A nanobody against a Schistosoma TRM112-like protein, round by round

The target is the multifunctional methyltransferase subunit TRM112-like protein from the parasitic flatworm Schistosoma, and the sequence used here may be one domain of it. Proteins of the TRM112 family are small partners that bind and activate several methyltransferases.

Target sequence: MGFCENVGQLNLLGALFVVSRLLLHLQCGHSKLLGLRTRFEDQYFRRNNFICWLAVRMKLFLHNILTSRVLKSVKVGYPLKLKANTLKVSTVDYDPASVARLIPKVEWSVVKSVADEIGEEYIPCLPEEVPVNYSENEEFLKLAHRALLEVDVMEGVLVCPETGREFTISNGIPNMLVNEGE

The binder is a nanobody, a single antibody domain that reaches its target mainly through three loops, CDR1, CDR2 and CDR3. Residues in both chains are numbered sequentially along the sequences shown.

Starting nanobody: QVQLQESGGGLVQAGGSLTLSCAVSGLIDSIYILGWFRQAPGKEREFVAAINTRTGSTYYTDSVKGRFTISRDNAKNTVFLQMNSLKPEDTAVYYCAASEWIPLDGKMLERYFDYWGQGTQVTVSS

Computed backbone of the complex, before any changes:
């Protein structure tokens, strides 16, 4: 079943909704092949081992959860320094309930810092803190949706804060694979 | 989704001036970079100039800095390339191009551009 340009050409049948759900499953299965480690021992990113690394896009939410703990010598590896060279802004369907469920998983100060570096021309100024009753705050959820999901880093570098090891982002996909012994 | 139509090319003597225009239509809200590339005979297409539709920032390849100026009209549906002090080396087919990508370092690579015009010939004689 397909979901990216090459995977989307795999014999897709049925309704658009079936294709969308399959793409989500395949996206989650490919993080292991890119060397991706998160600040969570999230089984979703570790145990869903389908092969579709092309579906993992370097959004600010992904930046917010990634670590360089793929490197043997790294203890914390968070946050990664993001050197964004090229962005793409795209519309993602807004689902306030889904955005609200992401907020507890987010280190807000990190996304605020990155958003400020990118600039208000692309990401409206974010509040310093997540507001009380954020799940009922439509204005905040729309800001979070824009910042976390609608800005892709297409070209750039992720840098380990402990070792300075650089990991390339190409065509929106982070490659955090390492050599043996690293 | 986005259509680009160039005009304004032609023959001009070295030292002369020429203005290229590009009419931009369609779903332009997703376009962050508008620009010009050129291709001389036997060469690869190269970046000339670009403008960021949100910031108004402009970018130029080194060989045209100080001679070429990119701008947009107030209706934001036409992009211009004012070419002054033209040289025989500026002879090329000039293409208008549009990108949904935002190169933050100002390096305007051809692969970033999703939409292209048909091109207009500029010939600079000695």
């Amino acid at each position: 079943m397909g979901f990216c340009e090459n995977v989307g050409q795999l014999n897709l049948l049925g309704a658009l909704f079936v294709v969308s759900r399959l793409l989500l499953h395949l996206q989650c299965g490919h993080s292991k092949l890119l060397g991706l480690r998160t600040r969570f021992e999230d089984q979703y990113f570790r145990r869903n081992n389908f092969i579709c690394w092309l579906a993992v896009r370097m959004k600010l939410f992904l930046h917010n959860i990634l670590t360089s703990r793929v490197l043997k010598s790294v203890k914390v590896g968070y946050p990664l320094k993001l050197k964004a060279n090229t962005l793409k802004v795209s519309t993602v369907d807004y689902d306030p309930a889904s955005v609200a469920r992401l907020i507890p998983k987010v280190e807000w100060s990190v996304v605020k810092s990155v958003a400020d570096e990118i600039g208000e021309e692309y990401i409206p100024c974010l509040p310093e803190e997540v507001p009380v009753n954020y799940s009922e705050n439509e204005e905040f959820l729309k800001l979070a949706h824009r910042a976390l999901l609608e800005v892709d880093v297409m070209e750039g570098v992720l840098v380990c804060p402990e070792t300075g090891r650089e990991f390339t982002i190409s065509n929106g996909i982070p490659n955090m694979l390492v050599n043996e012994g690293e | 989704q986005v259509q680009l139509q160039e005009s304004g090319g032609g023959l001009v003597q070295a030292g002369g001036s020429l203005t290229l225009s590009c009419a931009v239509s369609g779903l332009i809200d997703s376009i962050y970079i508008l620009g010009w590339f050129r291709q001389a005979p036997g060469k690869e297409r190269e970046f000339v100039a670009a403008i960021n539709t949100r910031t108004g920032s402009t970018y130029y390849t080194d060989s045209v800095k100080g001679r070429f100026t990119i701008s947009r009209d107030n209706a934001k549906n036409t992009v211009f390339l004012q070419m002054n002090s033209l040289k025989p080396e500026d002879t090329a087919v000039y293409y208008c191009a549009a990108s949904e990508w935002i190169p933050l370092d100002g390096k305007m690579l051809e692969r970033y551009f999703d939409y292209w015009g048909q091109g207009t010939q500029v010939t600079v004689s000695s």

The site is mostly strand. Target residues Ala84, Asn85, Thr86, Leu87, Lys88 and Val89 form one stretch, with Met154 and Glu155 on a strand beside it. Glu121 and Tyr122 come from a loop, and Arg146 from a helix. The surface is therefore mixed: greasy patches at Leu87, Val89 and Met154, a positive charge at Lys88, and negative charges at Glu121 and Glu155.

In the starting model, CDR3 does most of the work. The binder's Ile102 and Leu104 form backbone hydrogen bonds with target Leu87 and Asn85, while Glu100 pairs with Lys88 and Arg111 with Glu155. Tyr32 in CDR1 and Asn52 and Thr55 in CDR2 cover the loop side of the site. All of these structures, and every effect on binding described below, come from computation; nothing was measured in a laboratory.

The first round makes two mutations in CDR3, E100Q and I102Y. The pair is predicted to be severely harmful, so the starting nanobody remains the best design so far. Glu100 had a salt bridge with target Lys88, and Ile102 rested on Leu87 and Tyr122 while its backbone bonded to Leu87. With both changed, the model no longer finds a dependable placement for the binder. Glutamine has no charge to offer Lys88, and tyrosine is much bulkier than isoleucine, but the pair cannot show which change matters more.

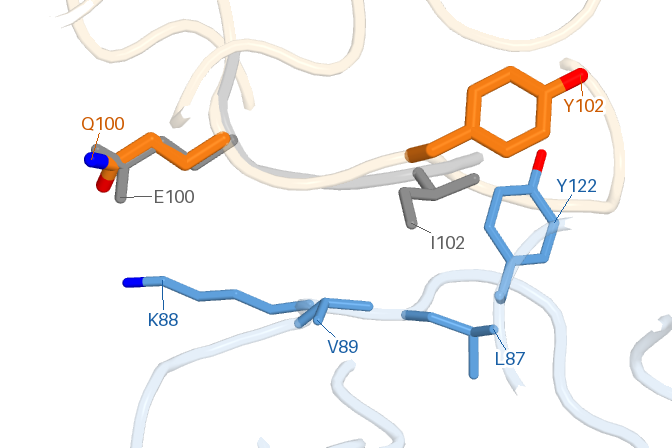
E100Q and I102Y laid onto the earlier design's pose, near target Leu87, Lys88, Val89 and Tyr122; the old side chains are gray, the new ones orange and the target's residues blue. The close-ups each come from a single predicted structure, whose polar contacts are dashed; the discussion ignores those that don't recur across predictions.

The second round tries a single mutation, D105E, also in CDR3. Predicted affinity falls sharply, and the design is not carried forward. Asp105 makes only a slight contact with target Asn85, and glutamate keeps the negative charge while adding length. The complex nevertheless loses its reliable pose. The extra length may be poorly tolerated here, though so slight a contact does not explain so large a loss.

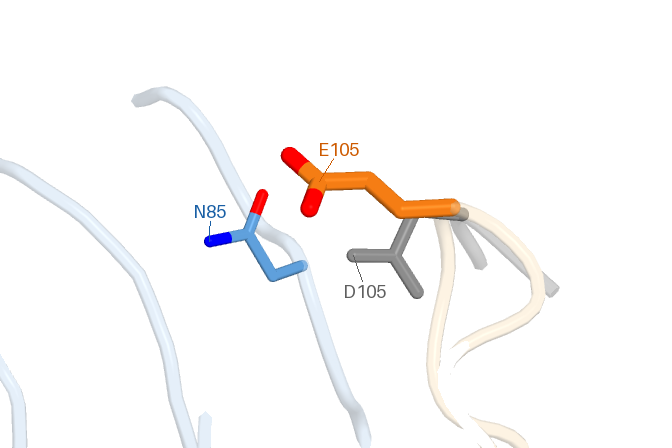
D105E laid onto the earlier design's pose, near target Asn85.

Round three combines Y32V in CDR1 with L104H in CDR3. Together they are predicted to diminish binding greatly, and the best design so far is unchanged. Tyr32 lay against target Val89 and Tyr122, and Leu104 sat on Ala84, Asn85 and Leu87, with a backbone hydrogen bond to Asn85. Neither set of contacts can be trusted in the new model. Valine offers less surface than tyrosine, and histidine is more polar than leucine, so either could plausibly contribute.

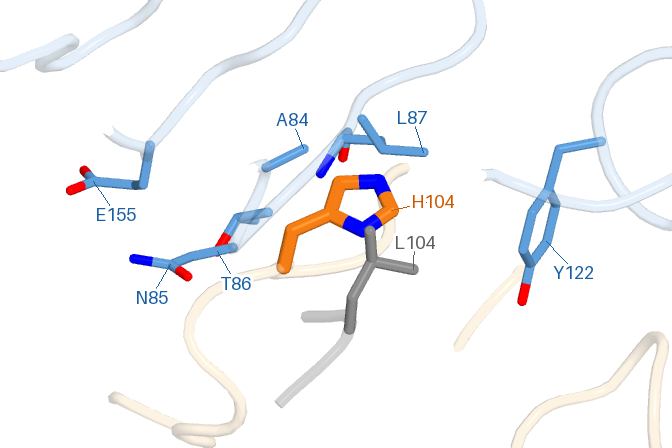
L104H laid onto the earlier design's pose, near target Ala84, Asn85, Thr86, Leu87, Tyr122 and Glu155.

Round four returns to Leu104 with L104Y and adds Y112Q, both in CDR3. The combination is predicted to be very harmful and is dropped. Tyr112 had been covering target Thr86 and Glu155, while Leu104 held its place over Ala84, Asn85 and Leu87. After the change, the model cannot position the binder with confidence. Tyrosine is larger and more polar than leucine, and glutamine lacks the aromatic ring of tyrosine; the loss may come from either or both.

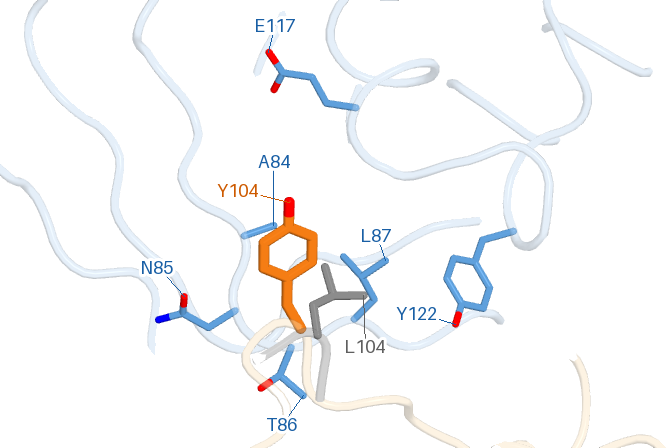
L104Y laid onto the earlier design's pose, near target Ala84, Asn85, Thr86, Leu87, Glu117 and Tyr122.

In round five the mutations are W101Y and D105Y, again in CDR3. Predicted affinity drops a long way, and the starting nanobody still leads. Trp101 had packed against target Thr86 and Met154, and Asp105 had its slight contact with Asn85. No dependable pose survives. Since D105E alone was already predicted to be harmful, the change at 105 may be enough to account for this, which leaves W101Y unjudged.

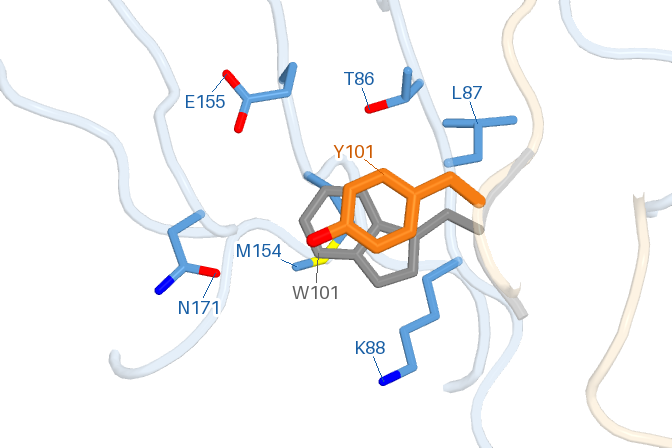
W101Y near target Thr86, Leu87, Lys88, Met154, Glu155 and Asn171.

The sixth round pairs N52M in CDR2 with L104T in CDR3. This too is predicted to be strongly harmful, and neither mutation is kept. Asn52 made a hydrogen bond to target Tyr122, which methionine's side chain is poorly suited to replace. Threonine is smaller and more polar than leucine, so it would probably cover Ala84 and Leu87 less well. The binder's placement becomes uncertain, and the two effects stay entangled.

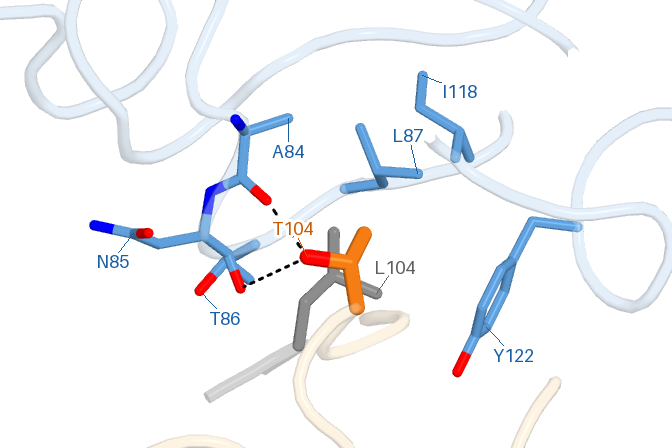
L104T near target Ala84, Asn85, Thr86, Leu87, Ile118 and Tyr122.

Round seven tests I102Y by itself. It is predicted to diminish binding, plainly though less drastically than the earlier failures, and the best design so far stays put. This time the model shows the binder docked differently: instead of meeting target Leu87 and Tyr122, residue 102 packs against Glu41 and forms a backbone hydrogen bond with it. The bulkier, more polar tyrosine probably does not suit the spot that isoleucine occupied. The result also shows that I102Y is harmful without E100Q, so the first round says little about the glutamine.

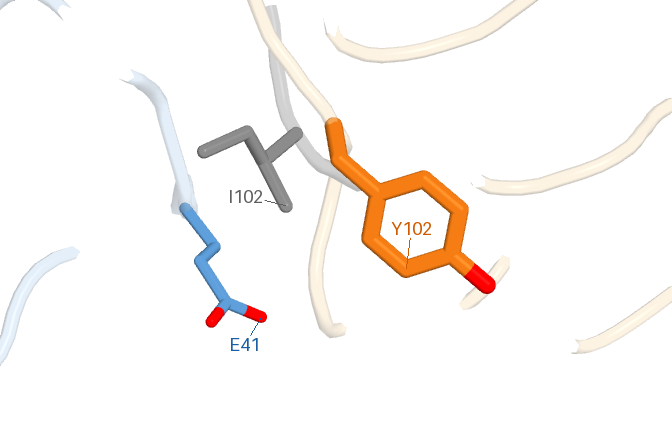
I102Y in its new pose, with the old binder laid onto it, near target Glu41.

Round eight is another single mutation, Y112A in CDR3. It is predicted to be severely harmful, and Tyr112 is retained. The tyrosine had covered target Thr86 and Glu155; alanine has almost no side chain with which to do so, and the modelled complex loses its definite pose. The lost aromatic surface is a likely reason, and here no second mutation clouds the picture.

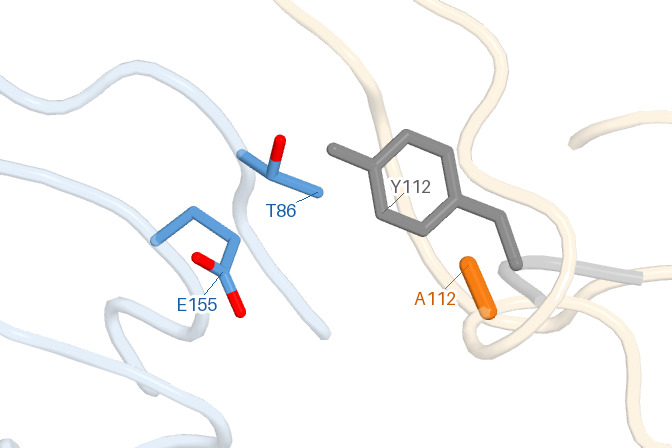
Y112A near target Thr86 and Glu155.

Round nine changes I28T in CDR1 and N52H in CDR2. The pair is predicted to boost binding, and both mutations are carried forward in a new best design so far. Residue 28 has no steady contact with the target before or after. Residue 52 keeps its hydrogen bond to target Tyr122, now made by histidine. Elsewhere, Glu100 now packs on Lys88 and Trp101 on Glu155. Histidine is polar and aromatic, which may suit a tyrosine neighbor, but the gain cannot be assigned to either mutation alone.

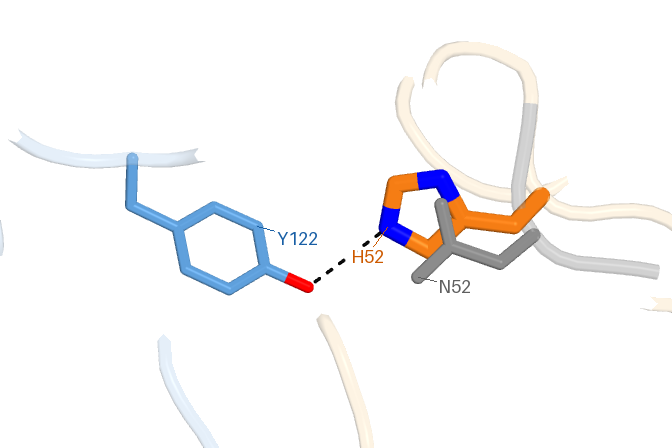
N52H near target Tyr122.

Round ten builds on that design with L104T and R111L, both in CDR3. Predicted affinity falls steeply, and the round-nine design stands. Leu104 had been packing on target Ala84, Asn85, Leu87 and now Tyr122, and Arg111 had a salt bridge with Glu155. Leucine at 111 has no charge with which to keep that bridge, and threonine at 104 gives up greasy surface. The binder no longer has a trustworthy placement, and the blame cannot be divided.

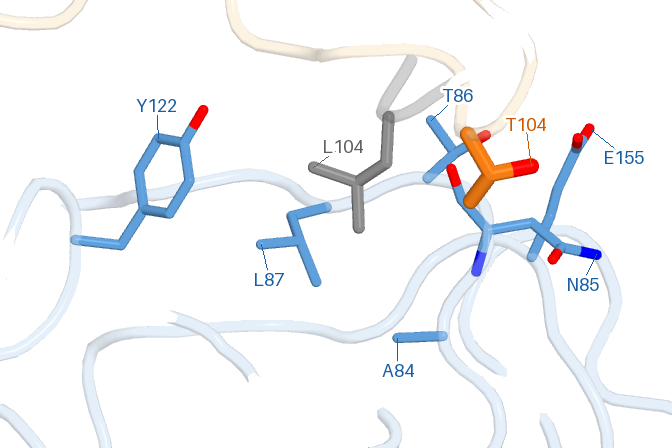
L104T laid onto the earlier design's pose, near target Ala84, Asn85, Thr86, Leu87, Tyr122 and Glu155.

Round eleven makes one mutation, P103T, in the middle of CDR3. It is predicted to be very harmful and is rejected. Pro103 only grazes target Asn85 and Thr86, yet replacing it leaves the model without a settled complex. The contacts do not explain a loss of this size.

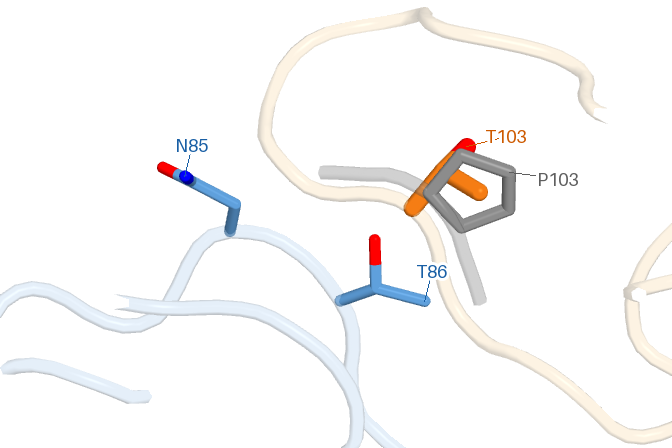
P103T near target Asn85 and Thr86.

Round twelve joins D105N with Y112R, both in CDR3. The two are predicted to weaken binding severely, and the best design so far does not change. Asp105 touches target Asn85 only lightly, while Tyr112 now has a hydrogen bond to Glu155. Arginine would bring a positive charge toward that glutamate, but any such attraction does not rescue the pose. Asparagine removes the charge at 105, and the pair leaves open which change does the damage.

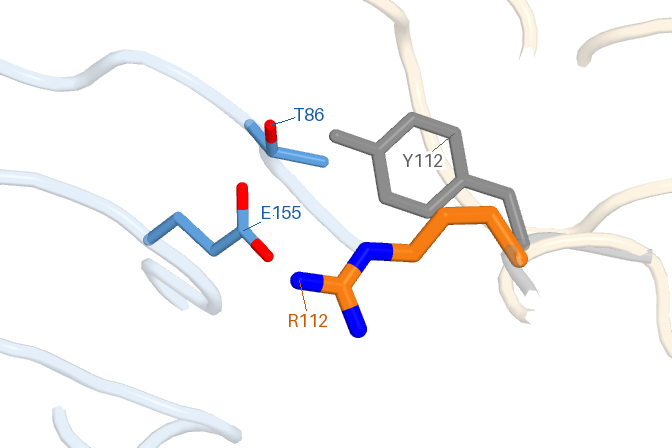
Y112R laid onto the earlier design's pose, near target Thr86 and Glu155.

Round thirteen is E100R, a reversal of charge in CDR3. It is predicted to be helpful, and Arg100 is carried forward in a new best design so far. Glu100 had both packed on target Lys88 and formed a salt bridge with it. Arg100 still packs there, but now sets one positive charge close to another. That should cost something, so the listed contacts do not explain the gain. They suggest only that the salt bridge is not essential in this model.

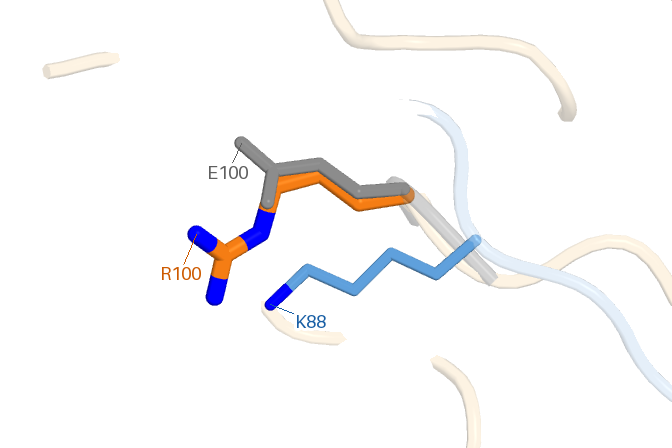
E100R near target Lys88.

Round fourteen tests R111Y, once more in CDR3. Predicted affinity falls heavily, and Arg111 stays. The arginine had a salt bridge with target Glu155; tyrosine is uncharged and cannot replace it. The modelled binder loses its firm position, and the missing charge is the likeliest reason.

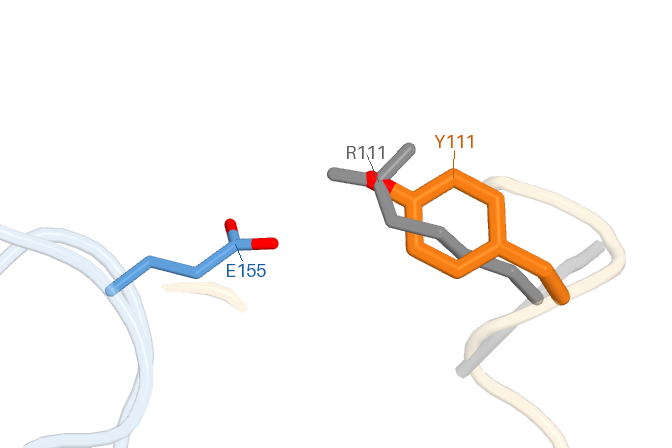
R111Y laid onto the earlier design's pose, near target Glu155.

Round fifteen combines S30I in CDR1 with L104F in CDR3. The pair is predicted to be strongly harmful, and nothing is carried forward. Ser30 has only a passing contact with target Val89, whereas Leu104 packs on Ala84, Asn85, Leu87 and Tyr122. Phenylalanine is greasy like leucine but bulkier, so size may be the difficulty at 104. Even so, S30I could share in the loss of a dependable pose.

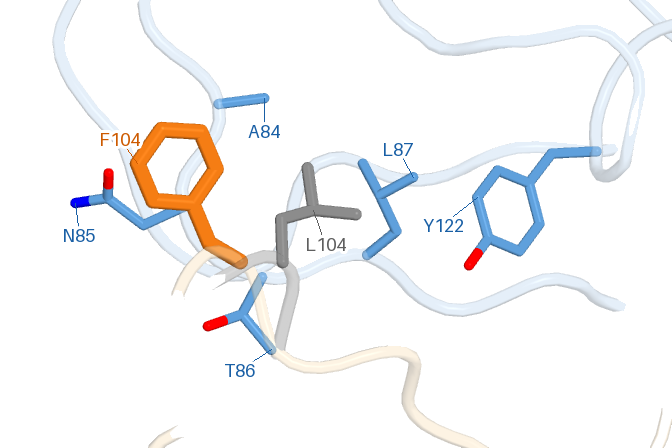
L104F laid onto the earlier design's pose, near target Ala84, Asn85, Thr86, Leu87 and Tyr122.

Round sixteen makes the single mutation W101I in CDR3. It is predicted to boost binding, and Ile101 enters the best design so far. Trp101 had packed on target Thr86, Met154 and Glu155. Ile101 keeps Thr86 and Met154, adds Lys88 and gives up Glu155, and the neighboring Tyr112 also stops packing on Glu155. A compact, greasy side chain may suit Met154 better than the large tryptophan, though the contacts show an exchange rather than a clear gain.

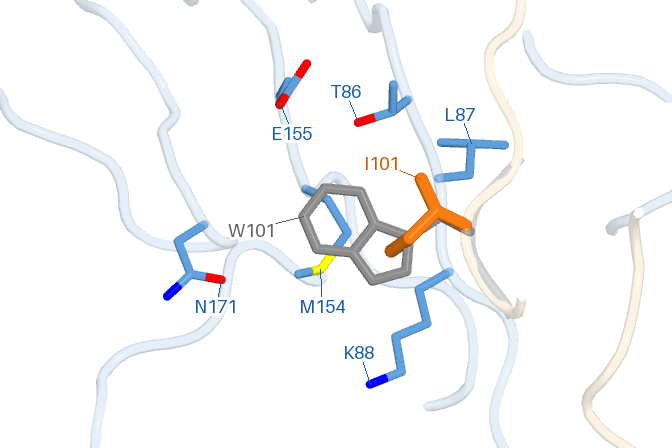
W101I near target Thr86, Leu87, Lys88, Met154, Glu155 and Asn171.

That design is the overall best, and its binding is predicted to be far stronger than that of the starting nanobody. It carries I28T, N52H, E100R and W101I, and its modelled interface is confident. Tyr32 now also has a hydrogen bond to target Arg146, and His52 packs on Tyr122 as well as bonding to it.

Final nanobody: QVQLQESGGGLVQAGGSLTLSCAVSGLTDSIYILGWFRQAPGKEREFVAAIHTRTGSTYYTDSVKGRFTISRDNAKNTVFLQMNSLKPEDTAVYYCAASRIIPLDGKMLERYFDYWGQGTQVTVSS

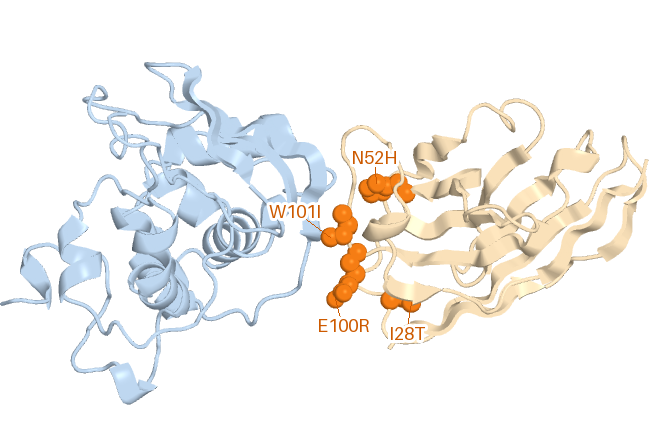
The whole final complex, with the target pale blue, the binder pale orange and the side chains that differ from the start shown as orange spheres.

What this target seems to want is a CDR3 that lies along the strand from Ala84 to Lys88 and keeps its anchors. The predictions favor isoleucine at 102, over target Leu87 and Tyr122; tyrosine there is harmful even alone. They favor leucine at 104, over Ala84, Asn85 and Leu87. Histidine, tyrosine, threonine and phenylalanine all fail at that position, but always alongside another mutation, so the case is strong without being clean.

Next to target Glu155, the predictions favor a positive charge at 111, since tyrosine alone fails there, and an aromatic tyrosine at 112, since alanine alone fails. At 101, a compact greasy residue facing Thr86 and Met154 is preferred to tryptophan. At 100, arginine does better than glutamate despite lying near Lys88, a reminder that matching charges on paper is not always what the model rewards.

On the loop side, a polar side chain at 52 that can bond to Tyr122 looks sensible, with histidine part of a helpful pair. Tyr32 appears worth keeping, although its only replacement was tested together with a change at 104. Finally, the predictions advise leaving Pro103 and Asp105 alone: both touch the target only slightly, yet P103T and D105E are each very harmful by themselves. A light contact is not proof that a position is free to change.